# Reading a helical surface with a nanobody, one substitution at a time

How does a binder hold a surface that is greasy in one place and charged in the next? That is the problem posed by this target, a transcriptional regulator with an XRE-family helix-turn-helix domain from Amycolatopsis. The binder is a nanobody, a single antibody domain that reaches its target through three loops: CDR1, CDR2 and CDR3. Residues in both chains are numbered sequentially along the sequences shown.

Target sequence: MHEATPELGAALRAARKNAHWGVRELARRVGVHPAVISSWELGHRTPKPLDVAGILGALGVVGEQRQWILRMALTADLDRSLPGG

Starting nanobody: QVKLEESGGGLVQAGGSLRLSCAASERISSTSAVAWFRQAPGAEREFVAVIGWSSGVTYYADSVKGRFTISRDNAKVTVYLQMNNLKREDTAVYFCAVNEDTGPISDPRGYDYWGQGTQVTVSS

This is the structural model for those sequences.
Amino acid sequence: MHEATPELGAALRAARKNAHWGVRELARRVGVHPAVISSWELGHRTPKPLDVAGILGALGVVGEQRQWILRMALTADLDRSLPGG
Amino acid sequence: QVKLEESGGGLVQAGGSLRLSCAASERISSTSAVAWFRQAPGAEREFVAVIGWSSGVTYYADSVKGRFTISRDNAKVTVYLQMNNLKREDTAVYFCAVNEDTGPISDPRGYDYWGQGTQVTVSS
Repeated sequence: MHEATPELGAALRAARKNAHWGVRELARRVGVHPAVISSWELGHRTPKPLDVAGILGALGVVGEQRQWILRMALTADLDRSLPGG
Repeated sequence: QVKLEESGGGLVQAGGSLRLSCAASERISSTSAVAWFRQAPGAEREFVAVIGWSSGVTYYADSVKGRFTISRDNAKVTVYLQMNNLKREDTAVYFCAVNEDTGPISDPRGYDYWGQGTQVTVSS
């Protein structure tokens, strides 16, 4: 299995929980419905890189962890964007 | 529960290369990250590199970027670390570790399973 979306979702959930934020508060800060946050975290939808950057900014995720999650986000977005692949 | 076994360490001259392997005893979760850490005598464990088990996405410590390459073989449940242009400061015990919960990648406390380590010694 070569999908980045489940890994990205798990990383976003961990980041949110480590910051002690609820789904509703994060959704409000980034401007989406709470169900969208849940869908991203569970790997049911792939967030766009700008959405991921916004989440990380709101949660105060910086440095190596930020770069790691952003690399996952870019890979997940590329996989979703490519026809046939 | 998951058992990790590192191999491939040894004595090598500066400028040389080594390839480390980390074999897992059972399947690794698709959301896991697998990393290499190292520990020199008298030092704390230091993050080296990480790979996403499913995605293959990688990230490297600045000290090894461009010289080390992490890779994995999902079928063999094995992670590799190719180390080129080795330096004396690379001398350490190298540990393989699995982070099932995708916590902070450079924090050893976020890793659930650890191997026993393999010694890499770089001579001048």

The target's site has two faces. One is built around W68, a broad aromatic ring with R71, M72 and T75 nearby and the polar or charged E64, Q65 and Q67 alongside. The other is a patch of small residues, A4, P6, A10 and A11, with the acidic E7 among them. A binder must cover the nonpolar parts while giving the polar groups suitable partners.

In the starting model, the nanobody's V50, V57, Y59 and I105 lie against W68. Its S54 and S55 hydrogen-bond to E7, T31 rests on P6 and A10, T102 touches A11, and S106 hydrogen-bonds to E64.

Everything here is computed: a structure prediction model supplies both the poses and the scores that decide each outcome, and no laboratory assay is involved. Each step tests its substitutions on the working design, meaning the best-scoring version so far.

## Step 1: S32N

S32 sits in CDR1, at the fringe of the target's E7. Replacing it with asparagine gives a design that scores below the starting one, so the working design is unchanged. Serine only grazes E7, and the larger amide of N32 does no more. Elsewhere, the backbone of the binder's T58 gains a hydrogen bond to R71, and the binder's K65 no longer sits near that like-charged arginine. Neither change looks harmful, so the contacts do not explain the drop.

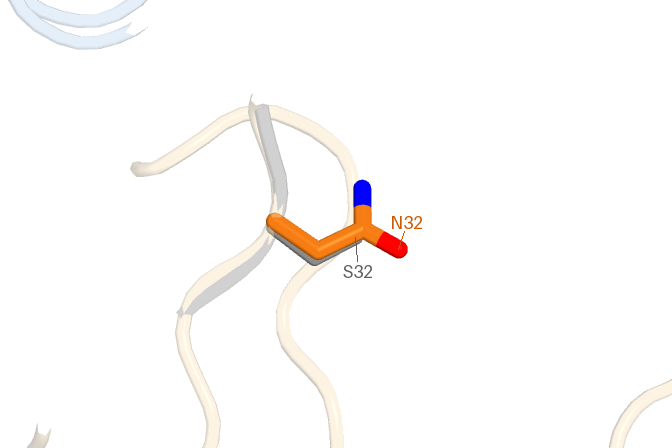
Close-up of S32N, old side chain gray and new one orange; no target residue, which would be blue, is close enough to be drawn. These views use one predicted model apiece and draw its polar contacts as dashes; some don't hold up in repeat predictions, and the text doesn't count them.

## Step 2: V57M/T102I

One substitution is in CDR2 and the other in CDR3. Together they make the design much less likely to bind, by the model, and both are dropped. V57 had covered W68, R71, M72 and T75, while T102 had touched A11. The model cannot place either replacement reliably, so there are no new contacts to read. Both new side chains are bulkier, and poor fit is a possible reason, but the pair cannot show which one matters.

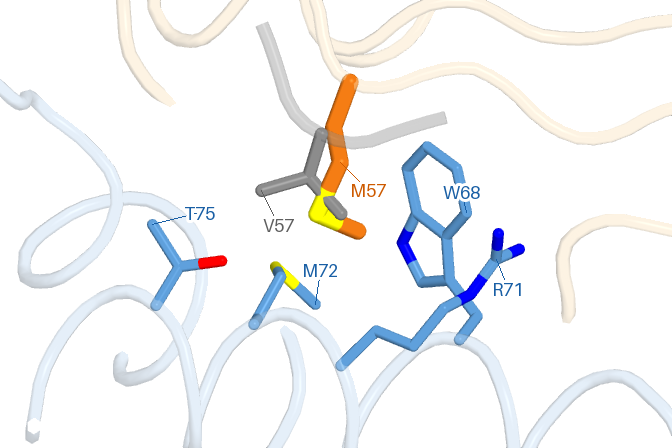
Close-up of V57M beside the target's W68, R71, M72 and T75.

## Step 3: G52Y

G52 is a CDR2 residue with no side chain, lying close to the target's E7 and W68 with only light contact. With tyrosine there, computed binding goes down sharply, and the working design stays as it was. The pose of Y52 is not trustworthy. A likely reason is size: a large ring is being asked to fit where glycine takes up almost no room.

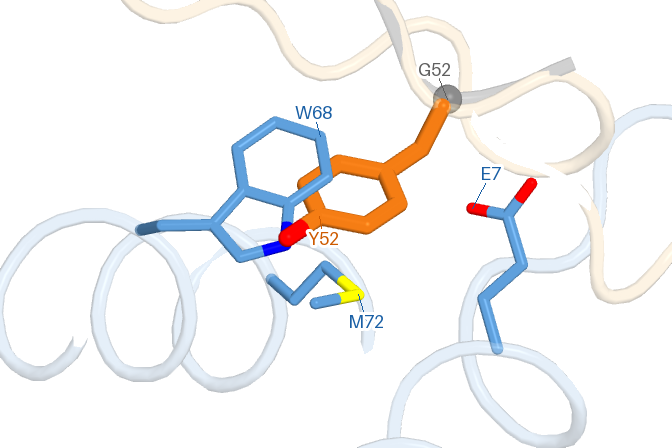
Close-up of G52Y, laid onto the earlier design's pose, with the target's E7, W68 and M72.

## Step 4: Y59T/S106G

Here a CDR2 tyrosine and a CDR3 serine are both cut down. The double variant scores below the working design and is not kept. Y59 had spread over E64, Q67, W68 and R71 and hydrogen-bonded to Q67; T59 reaches only W68. S106 had hydrogen-bonded to E64, and glycine has no side chain with which to do so. I105 now touches E64, but the binder's acidic D62 also comes near that glutamate. The lost contacts probably outweigh the gain, though their separate costs remain unknown.

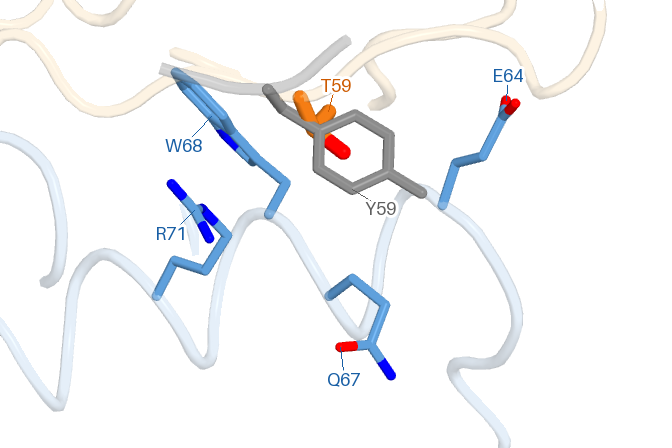
Close-up of Y59T with the target's E64, Q67, W68 and R71.

## Step 5: P104N

P104 is in CDR3, skimming the target's N18 and Q65. Asparagine in its place scores above the starting design, and P104N is carried forward. N104 itself makes only slight contact with Q65. The clearer changes are elsewhere: the side chain of T102 now hydrogen-bonds to the backbone of E7, S54 meets P6, and S55 trades A4 for T5, while Y59 moves off W68. A polar side chain may simply suit the polar surroundings of Q65 better than proline does.

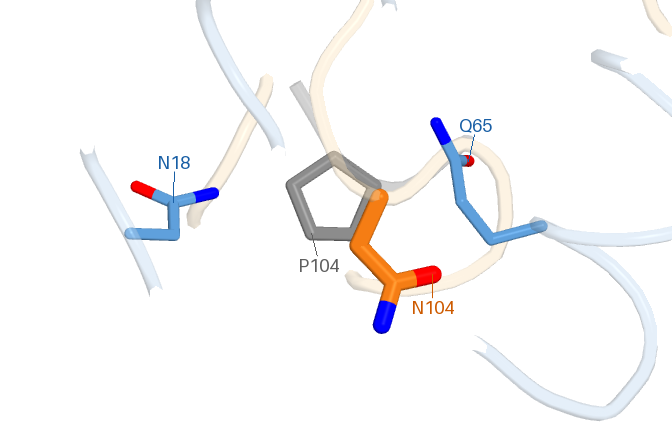
Close-up of P104N with the target's N18 and Q65.

## Step 6: V50Y

V50 lies in CDR2 with its small, branched side chain against W68. Changing it to tyrosine makes the design far less likely to bind, by the model, and the valine stays. There is no dependable pose for Y50. Tyrosine is aromatic, like W68, but it is also much larger than valine, and crowding is the plausible objection.

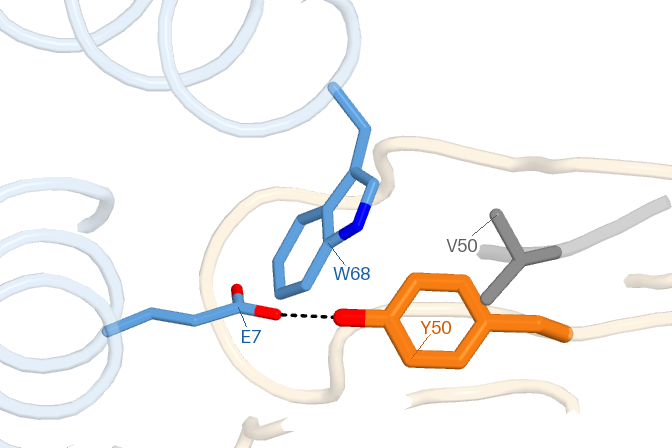
Close-up of V50Y with the target's E7 and W68.

## Step 7: T102I/I105F

Two CDR3 neighbors change together, and the result scores far below the working design, which is retained. I102 lies over E7, A10, A11, W68 and M72, more surface than T102 covered. Yet the threonine's side-chain hydrogen bonds to the backbones of E7 and A11 are gone, as is its own backbone bond to Q65. F105 still covers W68 and adds E64 and Q65, but the backbone bond that I105 made to Q65 disappears. The loss of hydrogen bonding may cost more than the added nonpolar contact returns; the blame cannot be divided between the two.

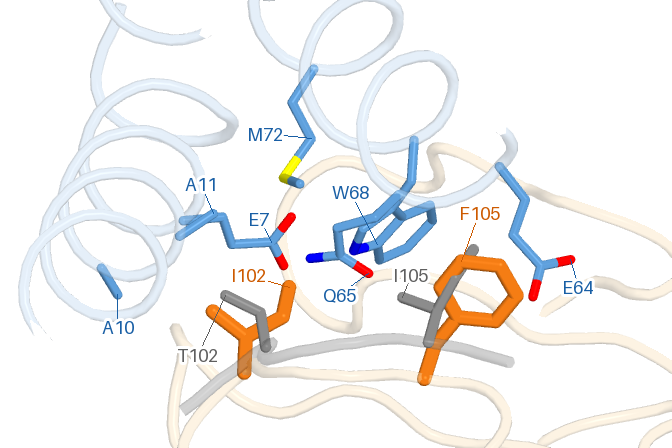
Close-up of T102I/I105F with the target's E7, A10, A11, E64, Q65, W68 and M72.

## Step 8: S106N

S106, in CDR3, hydrogen-bonds to the target's E64. Asparagine at this position leaves the score essentially level, and since it brings no advantage, serine remains. N106 keeps the hydrogen bond to E64. Both side chains are neutral and polar, which probably accounts for the even result.

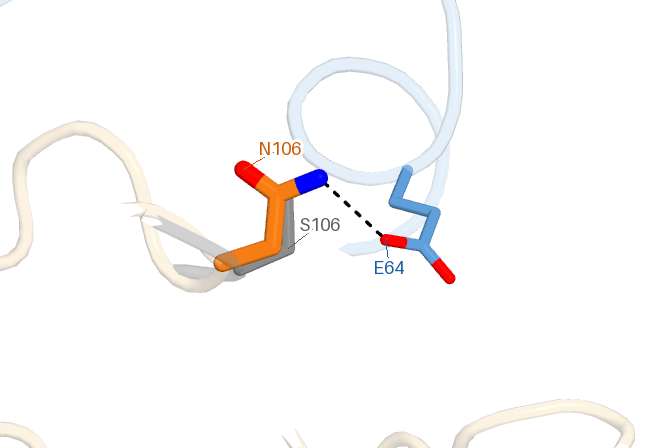
Close-up of S106N with the target's E64.

## Step 9: S55F/G103D

This step puts a large ring in CDR2 and an acid in CDR3. Computed binding falls a long way, and neither substitution is kept. S55 had hydrogen-bonded to E7 through both its side chain and its backbone, and had touched T5; phenylalanine cannot offer a side-chain hydrogen bond. G103 had made a backbone hydrogen bond to Q65. Neither new residue has a reliable pose, so the failure belongs to the pair.

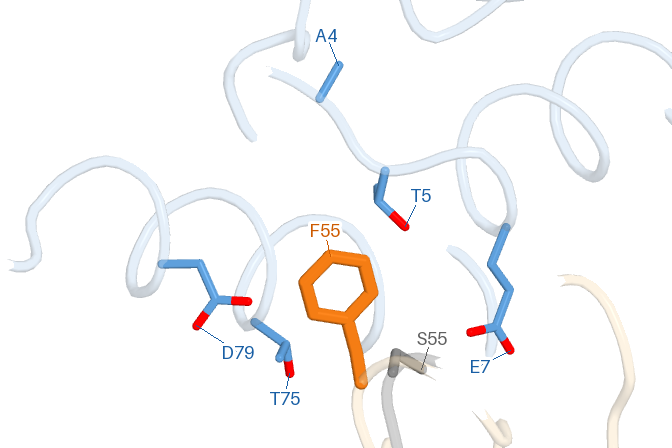
Close-up of S55F with the target's A4, T5, E7, T75 and D79.

## Step 10: T102F

T102 is now changed alone, to phenylalanine. The variant scores below the working design, so threonine stays. F102 spreads over E7, A10, A11, W68 and M72, which looks like generous coverage. It also gives up the side-chain hydrogen bonds to the backbones of E7 and A11 and the backbone bond to Q65. As an inference, a purely nonpolar ring leaves polar groups here without partners, and wider contact does not make up for it.

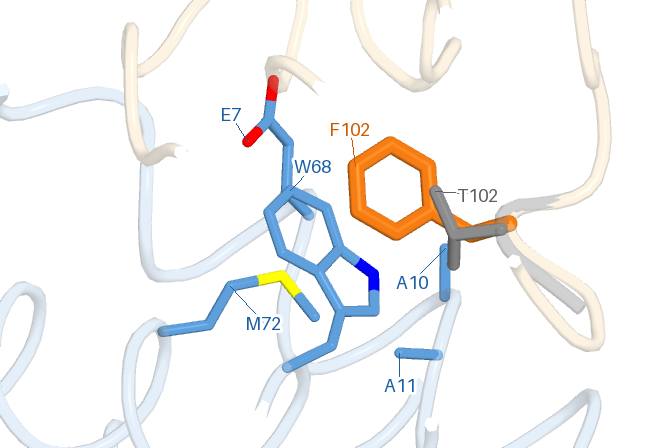
Close-up of T102F with the target's E7, A10, A11, W68 and M72.

## Step 11: S32D

CDR1 position 32 now receives an acid, close to the target's E7. The variant is less likely to bind, by the model, and S32 is kept. D32 touches E7 as lightly as serine did. Two negative charges in the same neighborhood could repel, but the neutral S32N also scored lower, so charge is at most part of the answer. The T102 side chain also shifts its hydrogen bond from the backbone of E7 to that of A10.

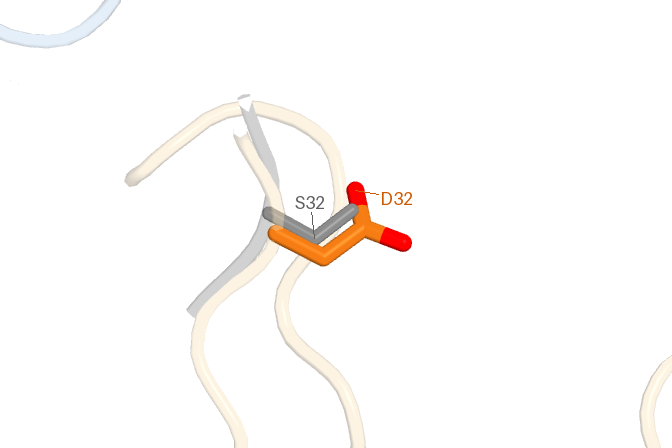
Close-up of S32D; no target residue is close enough to be drawn.

## Step 12: Y59A

With alanine at position 59, nearly all of the CDR2 tyrosine's side chain is gone. Computed binding drops steeply, and Y59 remains. The tyrosine had covered E64, Q67 and R71; A59 touches only W68. T102 also loses its contact with E7 and its hydrogen bond to the backbone there, although A33 now meets W68. The simplest reading is that alanine is too small to cover this mixed surface.

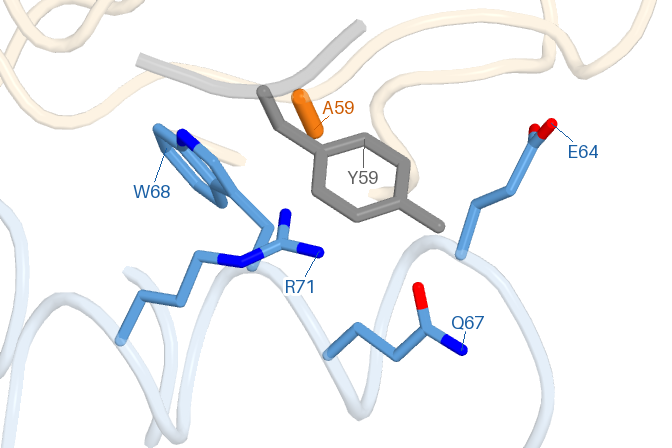
Close-up of Y59A with the target's E64, Q67, W68 and R71.

## Step 13: V57A

V57 is trimmed to alanine, a modest cut in size. Even so, the variant scores far below the working design, and valine stays. A57 still touches W68, M72 and T75 but no longer reaches R71. Y59 gains contact with W68, while S55 loses T5. The missing nonpolar bulk beside W68 is the probable cost.

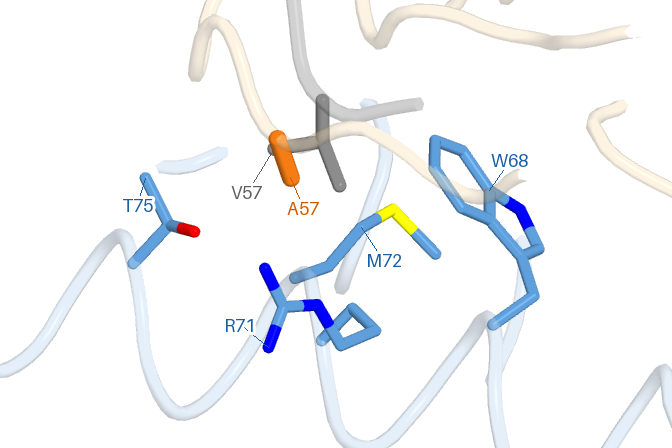
Close-up of V57A with the target's W68, R71, M72 and T75.

## Step 14: T58Q/Y59R

Two adjacent CDR2 residues change, one of them to a positive charge. The pair is much less likely to bind, by the model, and is set aside. R59 forms a salt bridge with E64 and touches Q67 and W68, but it also sits near R71, another positive charge. Q58 finds no lasting partner, where T58 had lightly touched W68 and R71. Repulsion from R71 may offset the salt bridge, though the two substitutions were not tested apart.

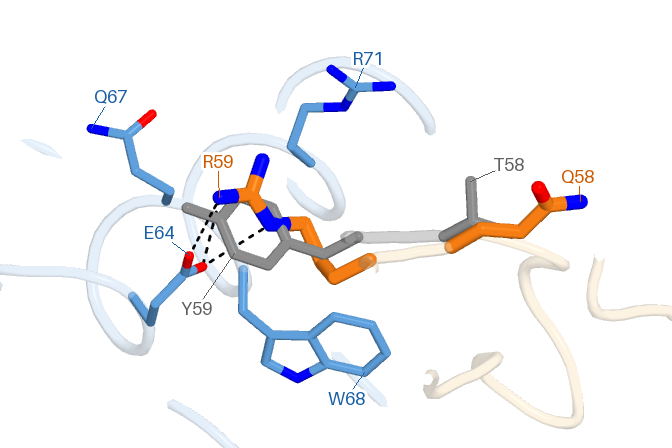
Close-up of T58Q/Y59R with the target's E64, Q67, W68 and R71.

## Step 15: N104L

N104, the asparagine adopted earlier, is replaced by leucine. The score falls below that of the working design, and asparagine is retained. L104 only brushes N18 and Q65, both polar, so a greasy side chain gains little there. S54 and S55 also lose their contacts with P6 and T5, and T102 loses its hydrogen bond to the backbone of A11.

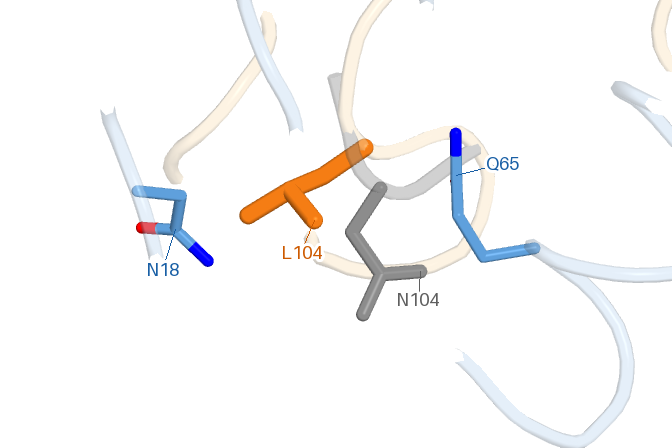
Close-up of N104L with the target's N18 and Q65.

## Step 16: T31F/I105T

CDR1 gains a ring while CDR3 loses a nonpolar side chain. Computed binding goes down heavily, and both original residues stay. T31 had rested on P6 and A10; I105 had covered W68 and made a backbone hydrogen bond to Q65. Neither replacement is placed with confidence. Threonine is smaller and more polar than isoleucine, which may weaken the cover over W68, but F31 could be equally responsible.

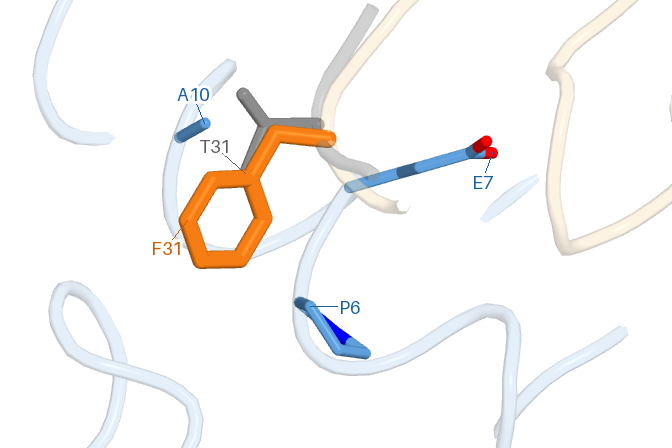
Close-up of T31F with the target's P6, E7 and A10.

## Step 17: A33S/T102N

A small CDR1 residue and the CDR3 threonine both become more polar. This pair scores above the working design, and both substitutions are carried forward. N102 keeps a side-chain hydrogen bond to the backbone of E7, adds one to W68, and lies against A11, W68 and M72. S33 touches W68 only lightly, as A33 did. N102 may help by joining polar bonding to broader contact, but the two changes are untested apart.

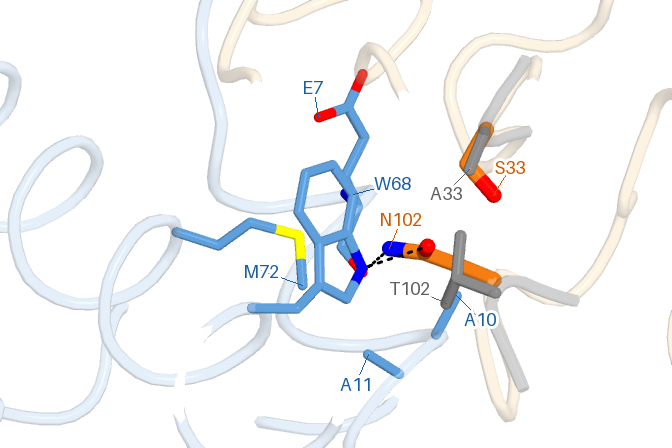
Close-up of A33S/T102N with the target's E7, A10, A11, W68 and M72.

## Step 18: S106D

Position 106 in CDR3 now carries an acid facing the target's E64. The variant scores below the working design, and serine stays. S106 had hydrogen-bonded to E64; D106 instead places a negative charge near another. Repulsion is the likely reason, and it fits with neutral asparagine having held level here.

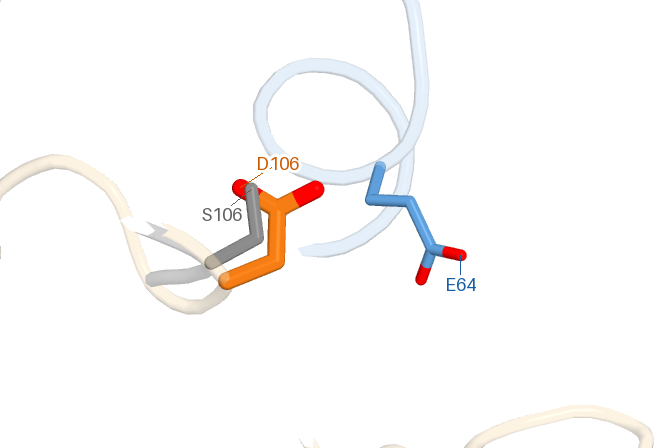
Close-up of S106D with the target's E64.

## Step 19: G110A

G110 is in CDR3 but has no lasting contact with the target. With alanine there, the design is more likely to bind, by the model, and G110A is carried forward. A110 does not touch the target either. Nearby, N104 now settles against Q65, while G103 loses its backbone hydrogen bond to that same residue. These mixed changes do not account for the gain.

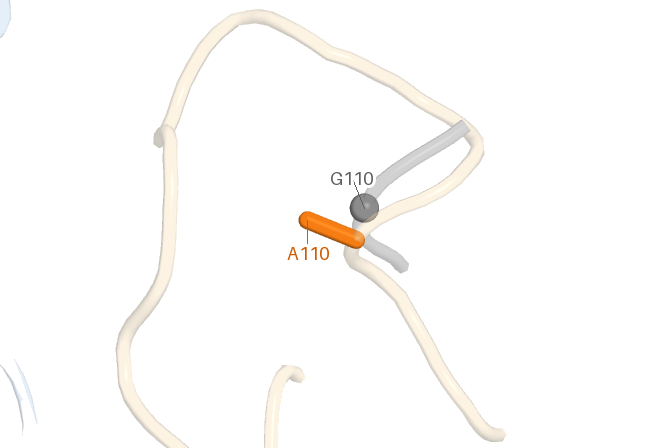
Close-up of G110A; no target residue is close enough to be drawn.

## The design that results

The best design combines P104N, A33S, T102N and G110A, and scores far above the starting nanobody.

Final nanobody: QVKLEESGGGLVQAGGSLRLSCAASERISSTSSVAWFRQAPGAEREFVAVIGWSSGVTYYADSVKGRFTISRDNAKVTVYLQMNNLKREDTAVYFCAVNEDNGNISDPRAYDYWGQGTQVTVSS

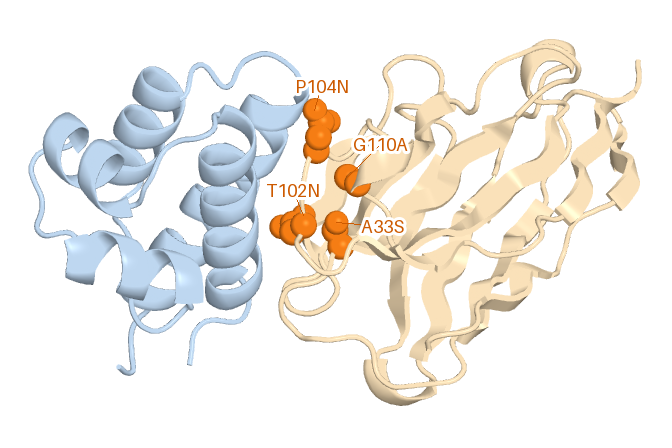
The whole final complex, target pale blue and binder pale orange, with the side chains that differ from the start shown as orange spheres.

## What this target wants from a binder

Around the target's W68, the predictions favor compact nonpolar side chains at binder positions 50 and 57. Valine serves at both: tyrosine at 50 and alanine at 57 each cost a great deal. I105 also belongs to this cover, but its replacements were tested only in pairs, so its own value is less certain. Position 59 calls for a broad aromatic side chain that can span E64, Q67 and R71, since alanine alone is a large loss. Threonine and arginine also did poorly there, each alongside another change.

Near E7, small polar residues do the work. S54 and S55 supply hydrogen bonds, and G52 leaves room that tyrosine appears to overfill. At position 102, the predictions favor a polar side chain that can hydrogen-bond while touching W68: asparagine came with a gain, though alongside A33S, whereas phenylalanine alone lost ground. Serine remains the best choice tried at position 32, for reasons the contacts leave open.

Beside Q65, asparagine at 104 is preferred to both proline and leucine. Facing E64, position 106 wants a neutral hydrogen-bonding side chain; serine and asparagine are equivalent, and aspartate is worse. Alanine at 110 helps by an unknown route.

What the predictions advise against is bulk in tight places, acid beside E64, and nonpolar surface bought at the price of hydrogen bonds. Whether any of these nanobodies binds in reality is still unknown.